# Fitting a nanobody to a charged helical surface

A protein surface that mixes charged and nonpolar groups poses a chemical problem. Covering nonpolar atoms is usually favorable, but stripping water from a charge is costly unless a suitable partner takes its place. The site here is such a surface: a mostly helical region, rich in acidic residues, on an HI0074 family nucleotidyltransferase substrate binding protein from Prevotellaceae.

Target sequence: MTNDSVEPRWHQRLATFRKALARLGEVVELHRTRPLTALEKDGMVQRFEYTQELAWKVLKNYLEYQGEIRLGGSRDTIRQAFAMGIIANTDPWFDMLESRNETSHVYDEDTEEDVIDKIMVTFYPILCELQQSLTDLENKD

Starting nanobody (VHH): QVQLQESGGGLVQAGGSLRLSCAASGNERYNRVIGWYRQAPGKEREFVAAISSEGNTNYADSVKGRFTISRDNAKNTVYLQMNSLKPEDTAVYYCASSSQKYWGQGTQVTVSS

Here is the predicted structure of the unmutated complex.
Amino acid sequence: MTNDSVEPRWHQRLATFRKALARLGEVVELHRTRPLTALEKDGMVQRFEYTQELAWKVLKNYLEYQGEIRLGGSRDTIRQAFAMGIIANTDPWFDMLESRNETSHVYDEDTEEDVIDKIMVTFYPILCELQQSLTDLENKD
Amino acid sequence: QVQLQESGGGLVQAGGSLRLSCAASGNERYNRVIGWYRQAPGKEREFVAAISSEGNTNYADSVKGRFTISRDNAKNTVYLQMNSLKPEDTAVYYCASSSQKYWGQGTQVTVSS
């Protein structure tokens, strides 16, 4: 049975990514209305980490669907996504990987607030752009 | 620690333009992200735009395409260029530091029809 009734894995992953991004967006909007509590800051960082992981996975699933077989890790996936025009700039994506490492190793208030600032201005917007780019690709698929 | 001073507000006719400035001083940590917010009489304060020291920007949907945020890191000043102004843009405009810890005193923008 070789028809289109079976949903590609990257479509399924994109659906999961959308849900995670929406949950992150809830805290982003809350932050725009008032300062976050300490618990809410922790929650934003946790939602960001999950959303970012799904972004990497959906990119990887899409590239595999397109026949890319030399995916050595997150940095290779980002480079290939840029080369294919899926993302516009690698620098903020590399910075996002670095910020994830910072939050998973040592936790202090200054480090958390730096990551939150980057989420608000840089990371959440580029994740939204990725969602839109992949949605456009899904509709043309 | 951080001081923020807005300027550039005023009265302008609908369709006109204004440029707001936010001069920031103090602890560089809190100047990495500067945001603009606005509050109309009887309404809650709302986000308008923000810019990082690296130049990344984010805008509220209501102002996309009409407002442009920029910064001059040498002068430690953030600008909000407001074009195609509408009466609905009438508000007191505030700049705020990272995490909204420090706020300016605000500058009034009034758009007449």

Residues are numbered sequentially along each chain, without an antibody numbering scheme. All structures and outcomes below are computed, and none has been tested in the laboratory. Each mutant is made from the running best and compared with it. The starting nanobody fills that role first, although it has no reliably modelled position on the target.

## 1. Glu28 to Ser and Ala50 to Ile

What comes of removing a charge from the binder's CDR1 loop while enlarging a side chain in CDR2?

Prediction: The mutant ranks better and becomes the running best. A defined complex emerges, with Ile50 resting against target Val121, a natural pairing of branched hydrocarbons. Ser28 has no lasting contact, though shedding a negative charge might help near an acidic surface. Neither substitution can be credited alone.

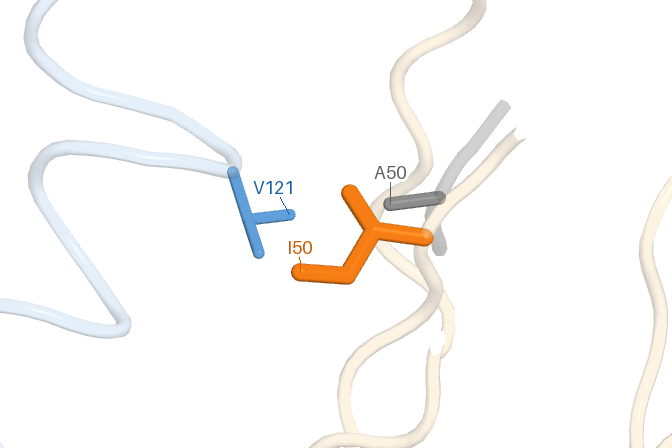
Ala50 to Ile beside target Val121, with the old side chain gray, the new one orange and the target blue. In every panel, a dashed line is a polar contact in that particular model; a bond that most other predictions lack is treated as absent in the text.

## 2. Lys101 to Arg

Does it matter which basic residue occupies this CDR3 position?

Prediction: The ranking is essentially unchanged, and Lys101 stays. The lysine has no consistent partner here. Arginine forms a salt bridge with target Glu113 but also approaches the positive target Lys41, so attraction and repulsion may cancel.

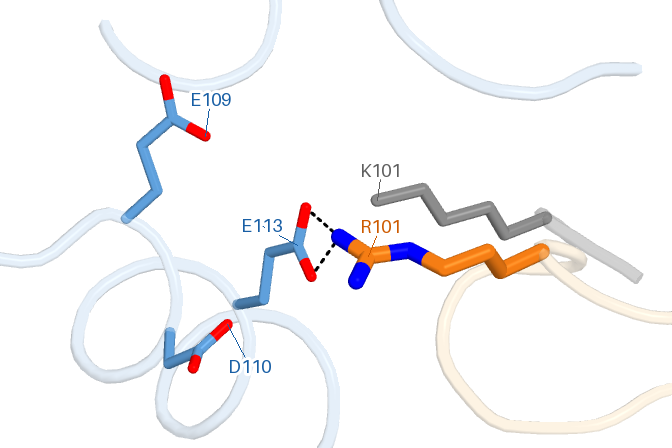
Lys101 to Arg, with target Glu109, Asp110 and Glu113.

## 3. Asn58 to Glu

How does a longer, acidic side chain fare here in CDR2?

Prediction: Predicted binding is much weaker. Asn58 hydrogen-bonds to target Arg32 and lies against target Pro125, whereas the mutant has no dependable placement. Glutamate might seem a good partner for arginine, but its charge probably sits badly beside the nonpolar proline.

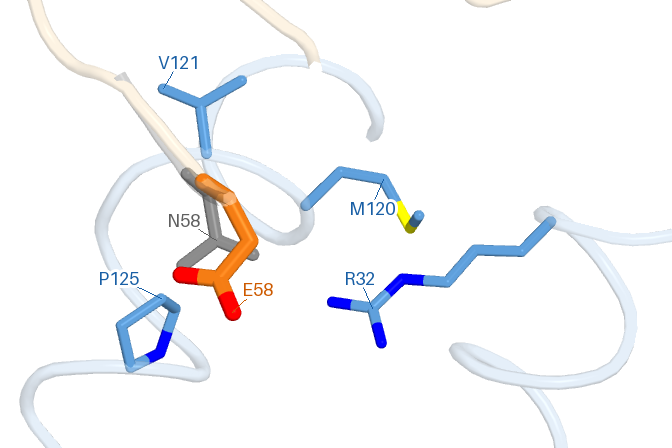
Asn58 to Glu, with target Arg32, Met120, Val121 and Pro125.

## 4. Ile50 to Ala and Gln100 to Gly

What happens when side chains shrink in both CDR2 and CDR3?

Prediction: The mutant ranks far worse and cannot be placed reliably. Ile50 covers target Val121, while Gln100 hydrogen-bonds to the backbone of target His31 and leans on target Arg34. The smaller residues probably cannot replace these contacts, but this pair does not show which loss matters more.

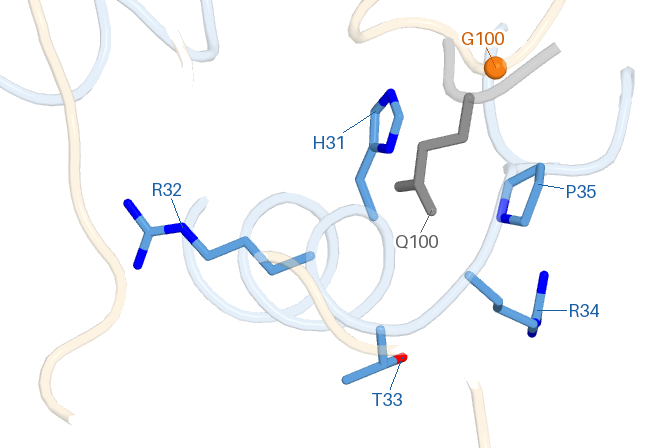
Gln100 to Gly, with the target stretch from His31 to Pro35.

## 5. Ser52 to Lys

What does a long, positive side chain do at this CDR2 position?

Prediction: It is predicted to impair binding severely. Ser52 only grazes target Val121, yet with lysine the complex becomes uncertain. Crowding, or repulsion from nearby target Lys118, could be responsible.

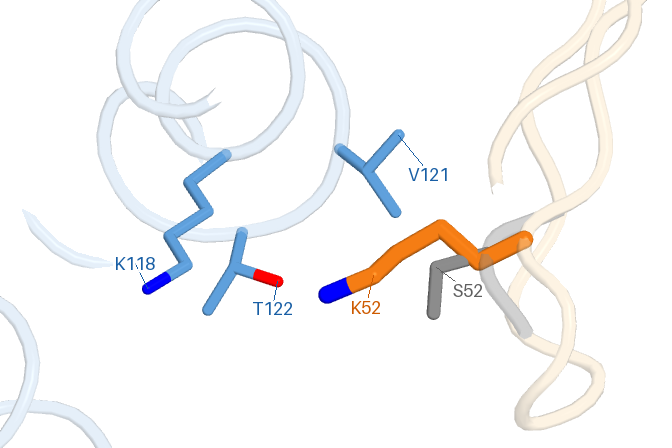
Ser52 to Lys, with target Lys118, Val121 and Thr122.

## 6. Thr57 to Pro

How does the binder respond to a more rigid backbone in CDR2?

Prediction: The mutant ranks worse, with no well-defined complex. Thr57 makes only glancing contact with target Val121, so lost contact explains little. Proline restricts the backbone and removes its NH group, which may distort this segment.

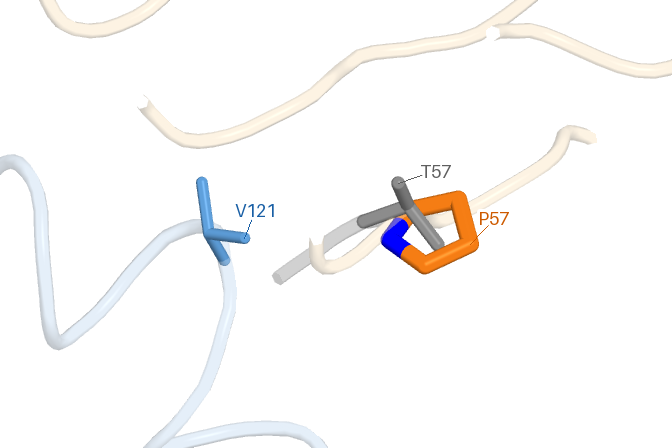
Thr57 to Pro beside target Val121.

## 7. Ile50 to Trp and Asn56 to Lys

What follows from adding an aromatic ring and a positive charge to CDR2?

Prediction: Modelled binding is far weaker, and the binder's placement is lost. Ile50 fits against target Val121, while Asn56 just brushes Val121 and Thr122. Tryptophan may be too bulky, or lysine unwelcome, and the two effects cannot be separated.

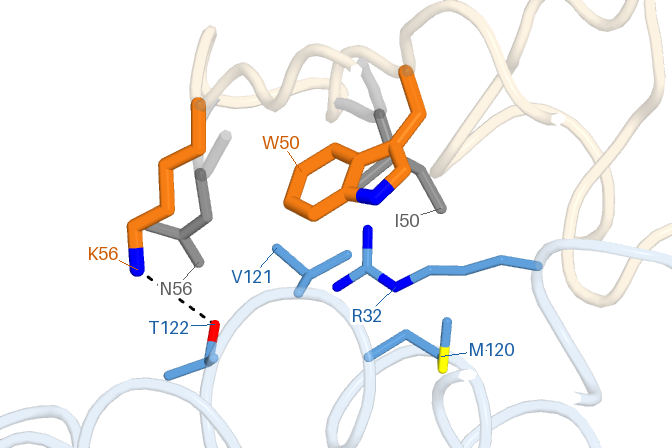
Asn56 to Lys and Ile50 to Trp, with target Arg32, Met120, Val121 and Thr122.

## 8. Val33 to Leu

What difference does one more carbon make here in CDR1?

Prediction: The design ranks much worse. Val33 sits against target Asp117, and the leucine mutant finds no convincing position. Leucine reaches farther and branches differently, so the likely problem is shape in a tight space.

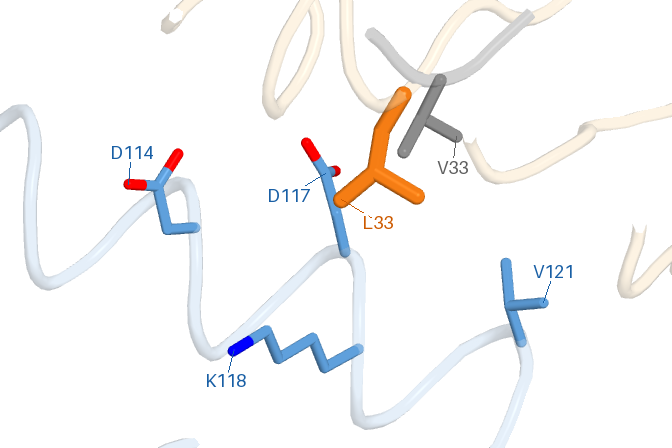
Val33 to Leu, with target Asp114, Asp117, Lys118 and Val121.

## 9. Ser52 to Asp

How does a short, acidic side chain fare at this CDR2 position?

Prediction: Predicted binding is stronger, and Asp52 joins the running best. The serine's faint contact with target Val121 becomes real packing. That is an unusual role for aspartate, and the contact may not be the whole explanation. Given the result with lysine, a short or negative side chain seems to suit this spot, perhaps because target Lys118 is nearby.

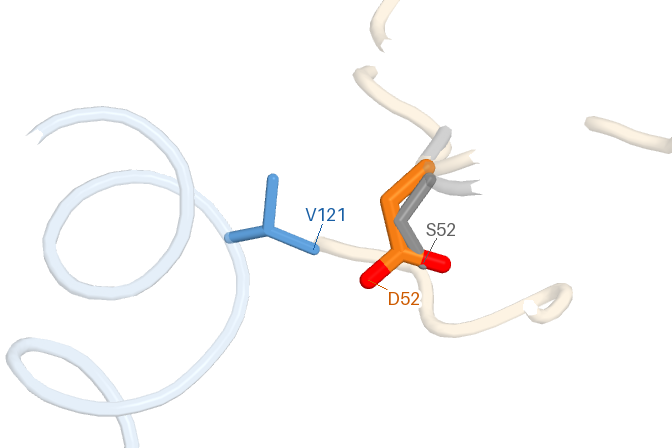
Ser52 to Asp beside target Val121.

## 10. Arg32 to Tyr

What happens when the binder's own Arg32, in CDR1, becomes aromatic?

Prediction: The mutant ranks worse. The arginine's salt bridge with target Asp114 disappears, and tyrosine only skims target Asp117 and Lys118. Binder Asn58 also loses its packing on target Val121. A new salt bridge from binder Arg29 to target Glu113 apparently does not compensate.

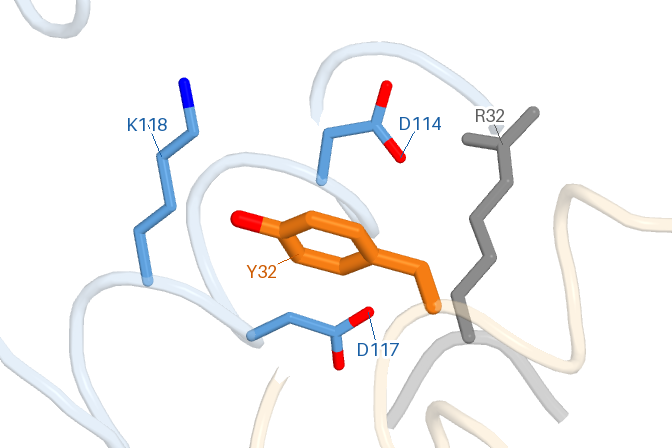
Binder Arg32 to Tyr, with target Asp114, Asp117 and Lys118.

## 11. Asn58 to Asp

What if this CDR2 amide becomes an acid of the same size?

Prediction: The substitution is predicted to impair binding greatly. Asn58 lies against target Val121 and Pro125 in the running best, and aspartate leaves the complex undefined. Both acids fare badly here, which points to their charge, or the loss of the amide's hydrogen-bond donor, more than to length.

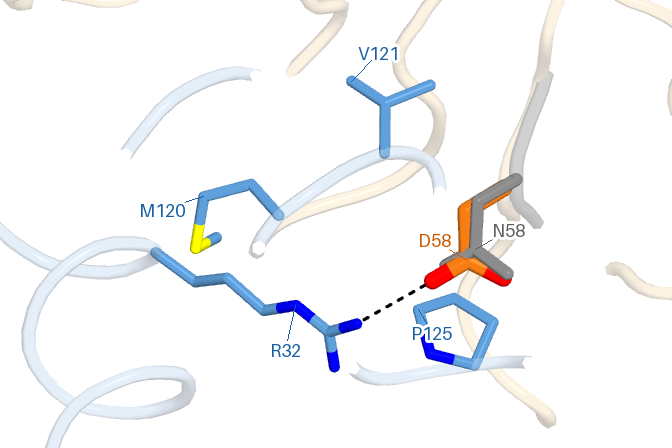
Asn58 to Asp, with target Arg32, Met120, Val121 and Pro125.

## 12. Thr57 to Tyr

What does a large ring do at this CDR2 position?

Prediction: The design ranks about the same, so Thr57 stays. Like threonine, tyrosine hardly meets target Val121, and binder Asn58 loses its packing on that valine. The tolerance for bulk supports the idea that proline's difficulty lies in the backbone.

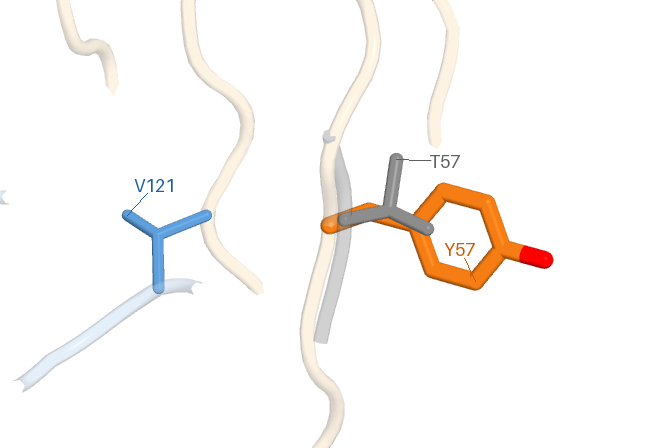
Thr57 to Tyr beside target Val121.

## 13. Arg29 to Tyr

How does a neutral phenol compare with arginine here in CDR1?

Prediction: Predicted binding is weaker. Arg29 forms salt bridges with target Asp110 and Asp114 and hydrogen-bonds to the Asp110 backbone. Tyrosine reaches both residues only lightly and brings no charge to balance them.

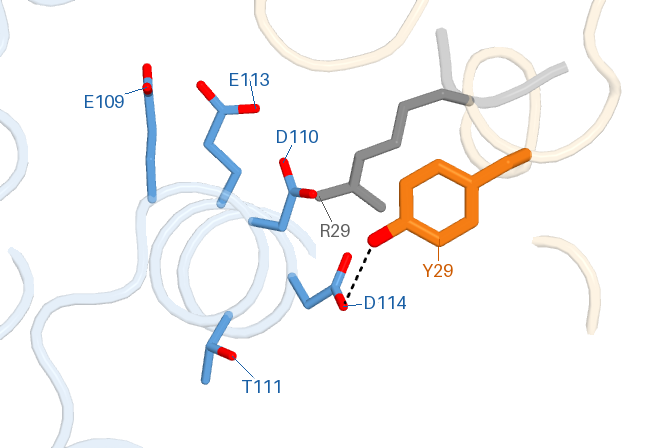
Arg29 to Tyr, with target acids including Asp110 and Asp114.

## 14. Arg29 to Trp

And how does the larger indole ring compare at the same position?

Prediction: This mutant also ranks worse. Tryptophan does press against target Asp110 and Asp114, and binder Arg32 gains a salt bridge with target Asp117, but the polar bonds of Arg29 are gone. The two aromatic mutants suggest that covering these acids is worth less than pairing with their charge.

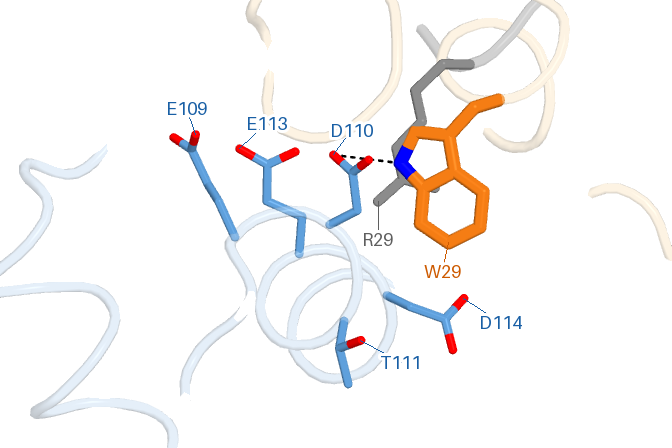
Arg29 to Trp, with target acids including Asp110 and Asp114.

## 15. Asp52 to Ser and Gln100 to Gly

What comes of restoring serine in CDR2 while removing a CDR3 side chain?

Prediction: The mutant ranks far worse and has no trustworthy placement. It gives up Asp52, which packs against target Val121, and Gln100, which hydrogen-bonds to target His31 and lies against Arg34 and Pro35. Only Gly100 distinguishes this sequence from mutant 1, which forms a defined complex, so the glutamine appears important in its own right.

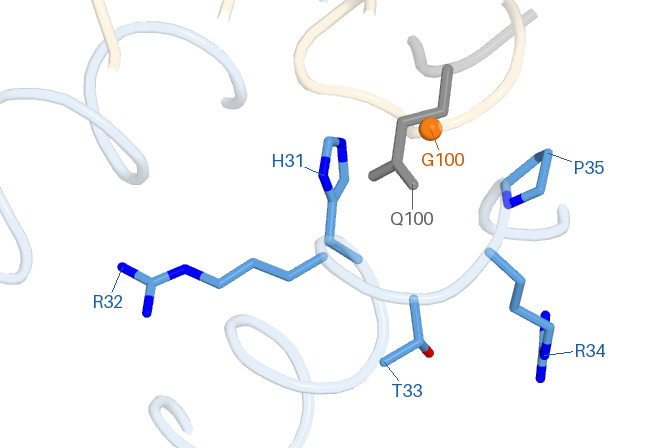
Gln100 to Gly, with target His31, Arg32, Thr33, Arg34 and Pro35.

## 16. Ser98 to Lys

What happens when a small CDR3 hydroxyl gives way to a long, basic side chain?

Prediction: Predicted binding is much stronger, and Lys98 is carried into the running best. Ser98 hydrogen-bonds to target Asp117. Lysine instead lies along target Asp110 and Glu113, hydrogen-bonds to the Asp110 backbone and forms a salt bridge with Asp114. Its reach and charge plausibly suit this acidic cluster.

The rest of the interface adjusts. Binder Tyr30 gains packing and a hydrogen bond with target Asp110, and framework Phe47 makes a backbone-to-backbone hydrogen bond with target Arg32. In exchange, binder Arg29 loses its bond to the Asp110 backbone, binder Arg32 its salt bridge with Asp114, and Gln100 its packing on target Arg34.

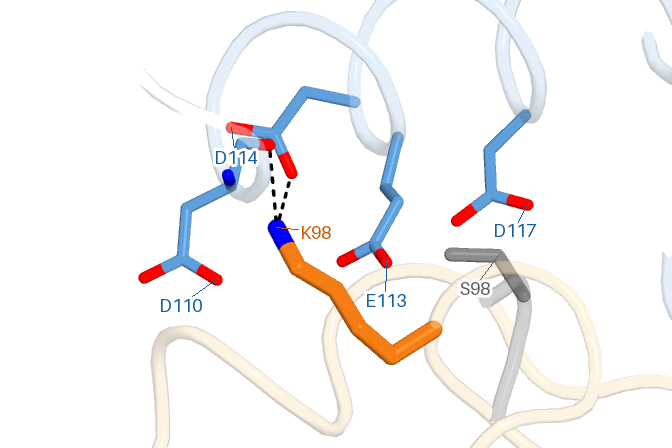
Ser98 to Lys, with the old binder overlaid on the new pose beside target Asp110, Glu113, Asp114 and Asp117.

## 17. Thr57 to Tyr and Lys101 to Arg

How do these CDR2 and CDR3 substitutions behave together alongside Lys98?

Prediction: The ranking holds level, and neither is kept. Tyr57 remains at the fringe of target Val121. Lys101 by now has a salt bridge with target Glu113; arginine keeps it and adds one with Asp110, against which binder Arg29 also packs. These added contacts bring no evident advantage.

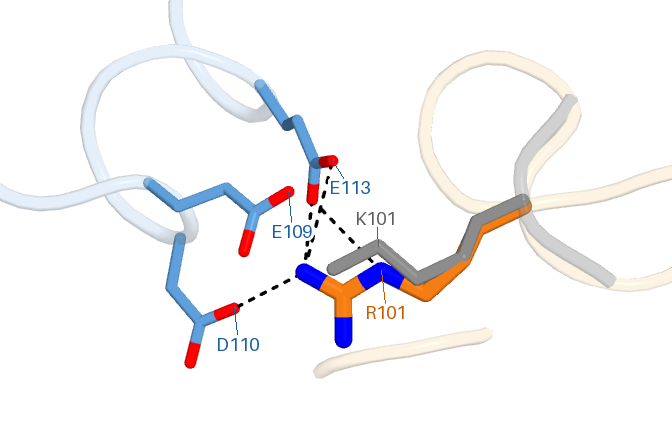
Lys101 to Arg, with target Glu109, Asp110 and Glu113.

## 18. Ser99 to Asn

What does a somewhat larger polar side chain do here in CDR3?

Prediction: The design ranks far worse. Ser99 nestles against target Glu113, hydrogen-bonds to its backbone, and bonds to target Asp117 through both side chain and backbone. Asparagine instead packs and hydrogen-bonds with target His31. Binder Gln100 regains target Arg34, but the new contacts of Tyr30 and Phe47 vanish. Asparagine probably cannot fit the serine's niche and shifts the interface.

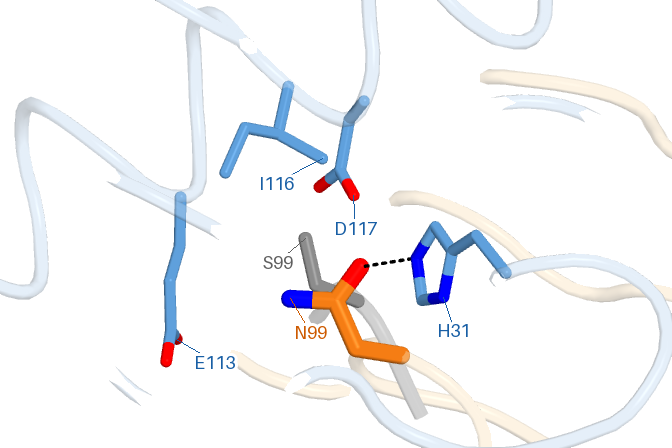
Ser99 to Asn, with target His31, Glu113, Ile116 and Asp117.

## The resulting design

Mutant 16 is the best overall. It carries Glu28 to Ser, Ala50 to Ile, Ser52 to Asp and Ser98 to Lys, ranks far better than the start, and has a confidently predicted interface.

Final sequence: QVQLQESGGGLVQAGGSLRLSCAASGNSRYNRVIGWYRQAPGKEREFVAIIDSEGNTNYADSVKGRFTISRDNAKNTVYLQMNSLKPEDTAVYYCASKSQKYWGQGTQVTVSS

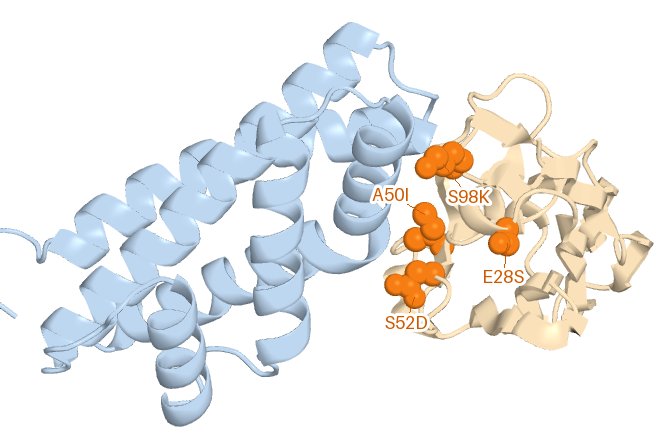
The final complex, with the target pale blue, the binder pale orange and the side chains that differ from the start as orange spheres.

## What this target wants from a binder

At the target's acidic cluster, the predictions favor long, positive side chains. Binder Lys98 and Arg29 pair with Asp114, while Tyr30 bonds to Asp110. Lysine and arginine serve about equally at binder position 101, opposite Glu113. Beside target Asp117, compact residues are favored: Ser99 for hydrogen bonding and Val33 for close packing.

Around target Val121, the favored set is binder Ile50, Asp52 and a neutral Asn58, which also bonds to the target Met120 backbone. Binder Gln100 and framework Phe47 hold the neighboring region, the former at target His31 and Pro35 and the latter at target Arg32.

The predictions argue against aromatic replacements for binder Arg29 or Arg32, acids at 58, lysine at 52, proline at 57 and glycine at 100. Even modest enlargement of Val33 or Ser99 is costly. Positive charge is favored where it can reach the target's acids, with close-fitting side chains around it.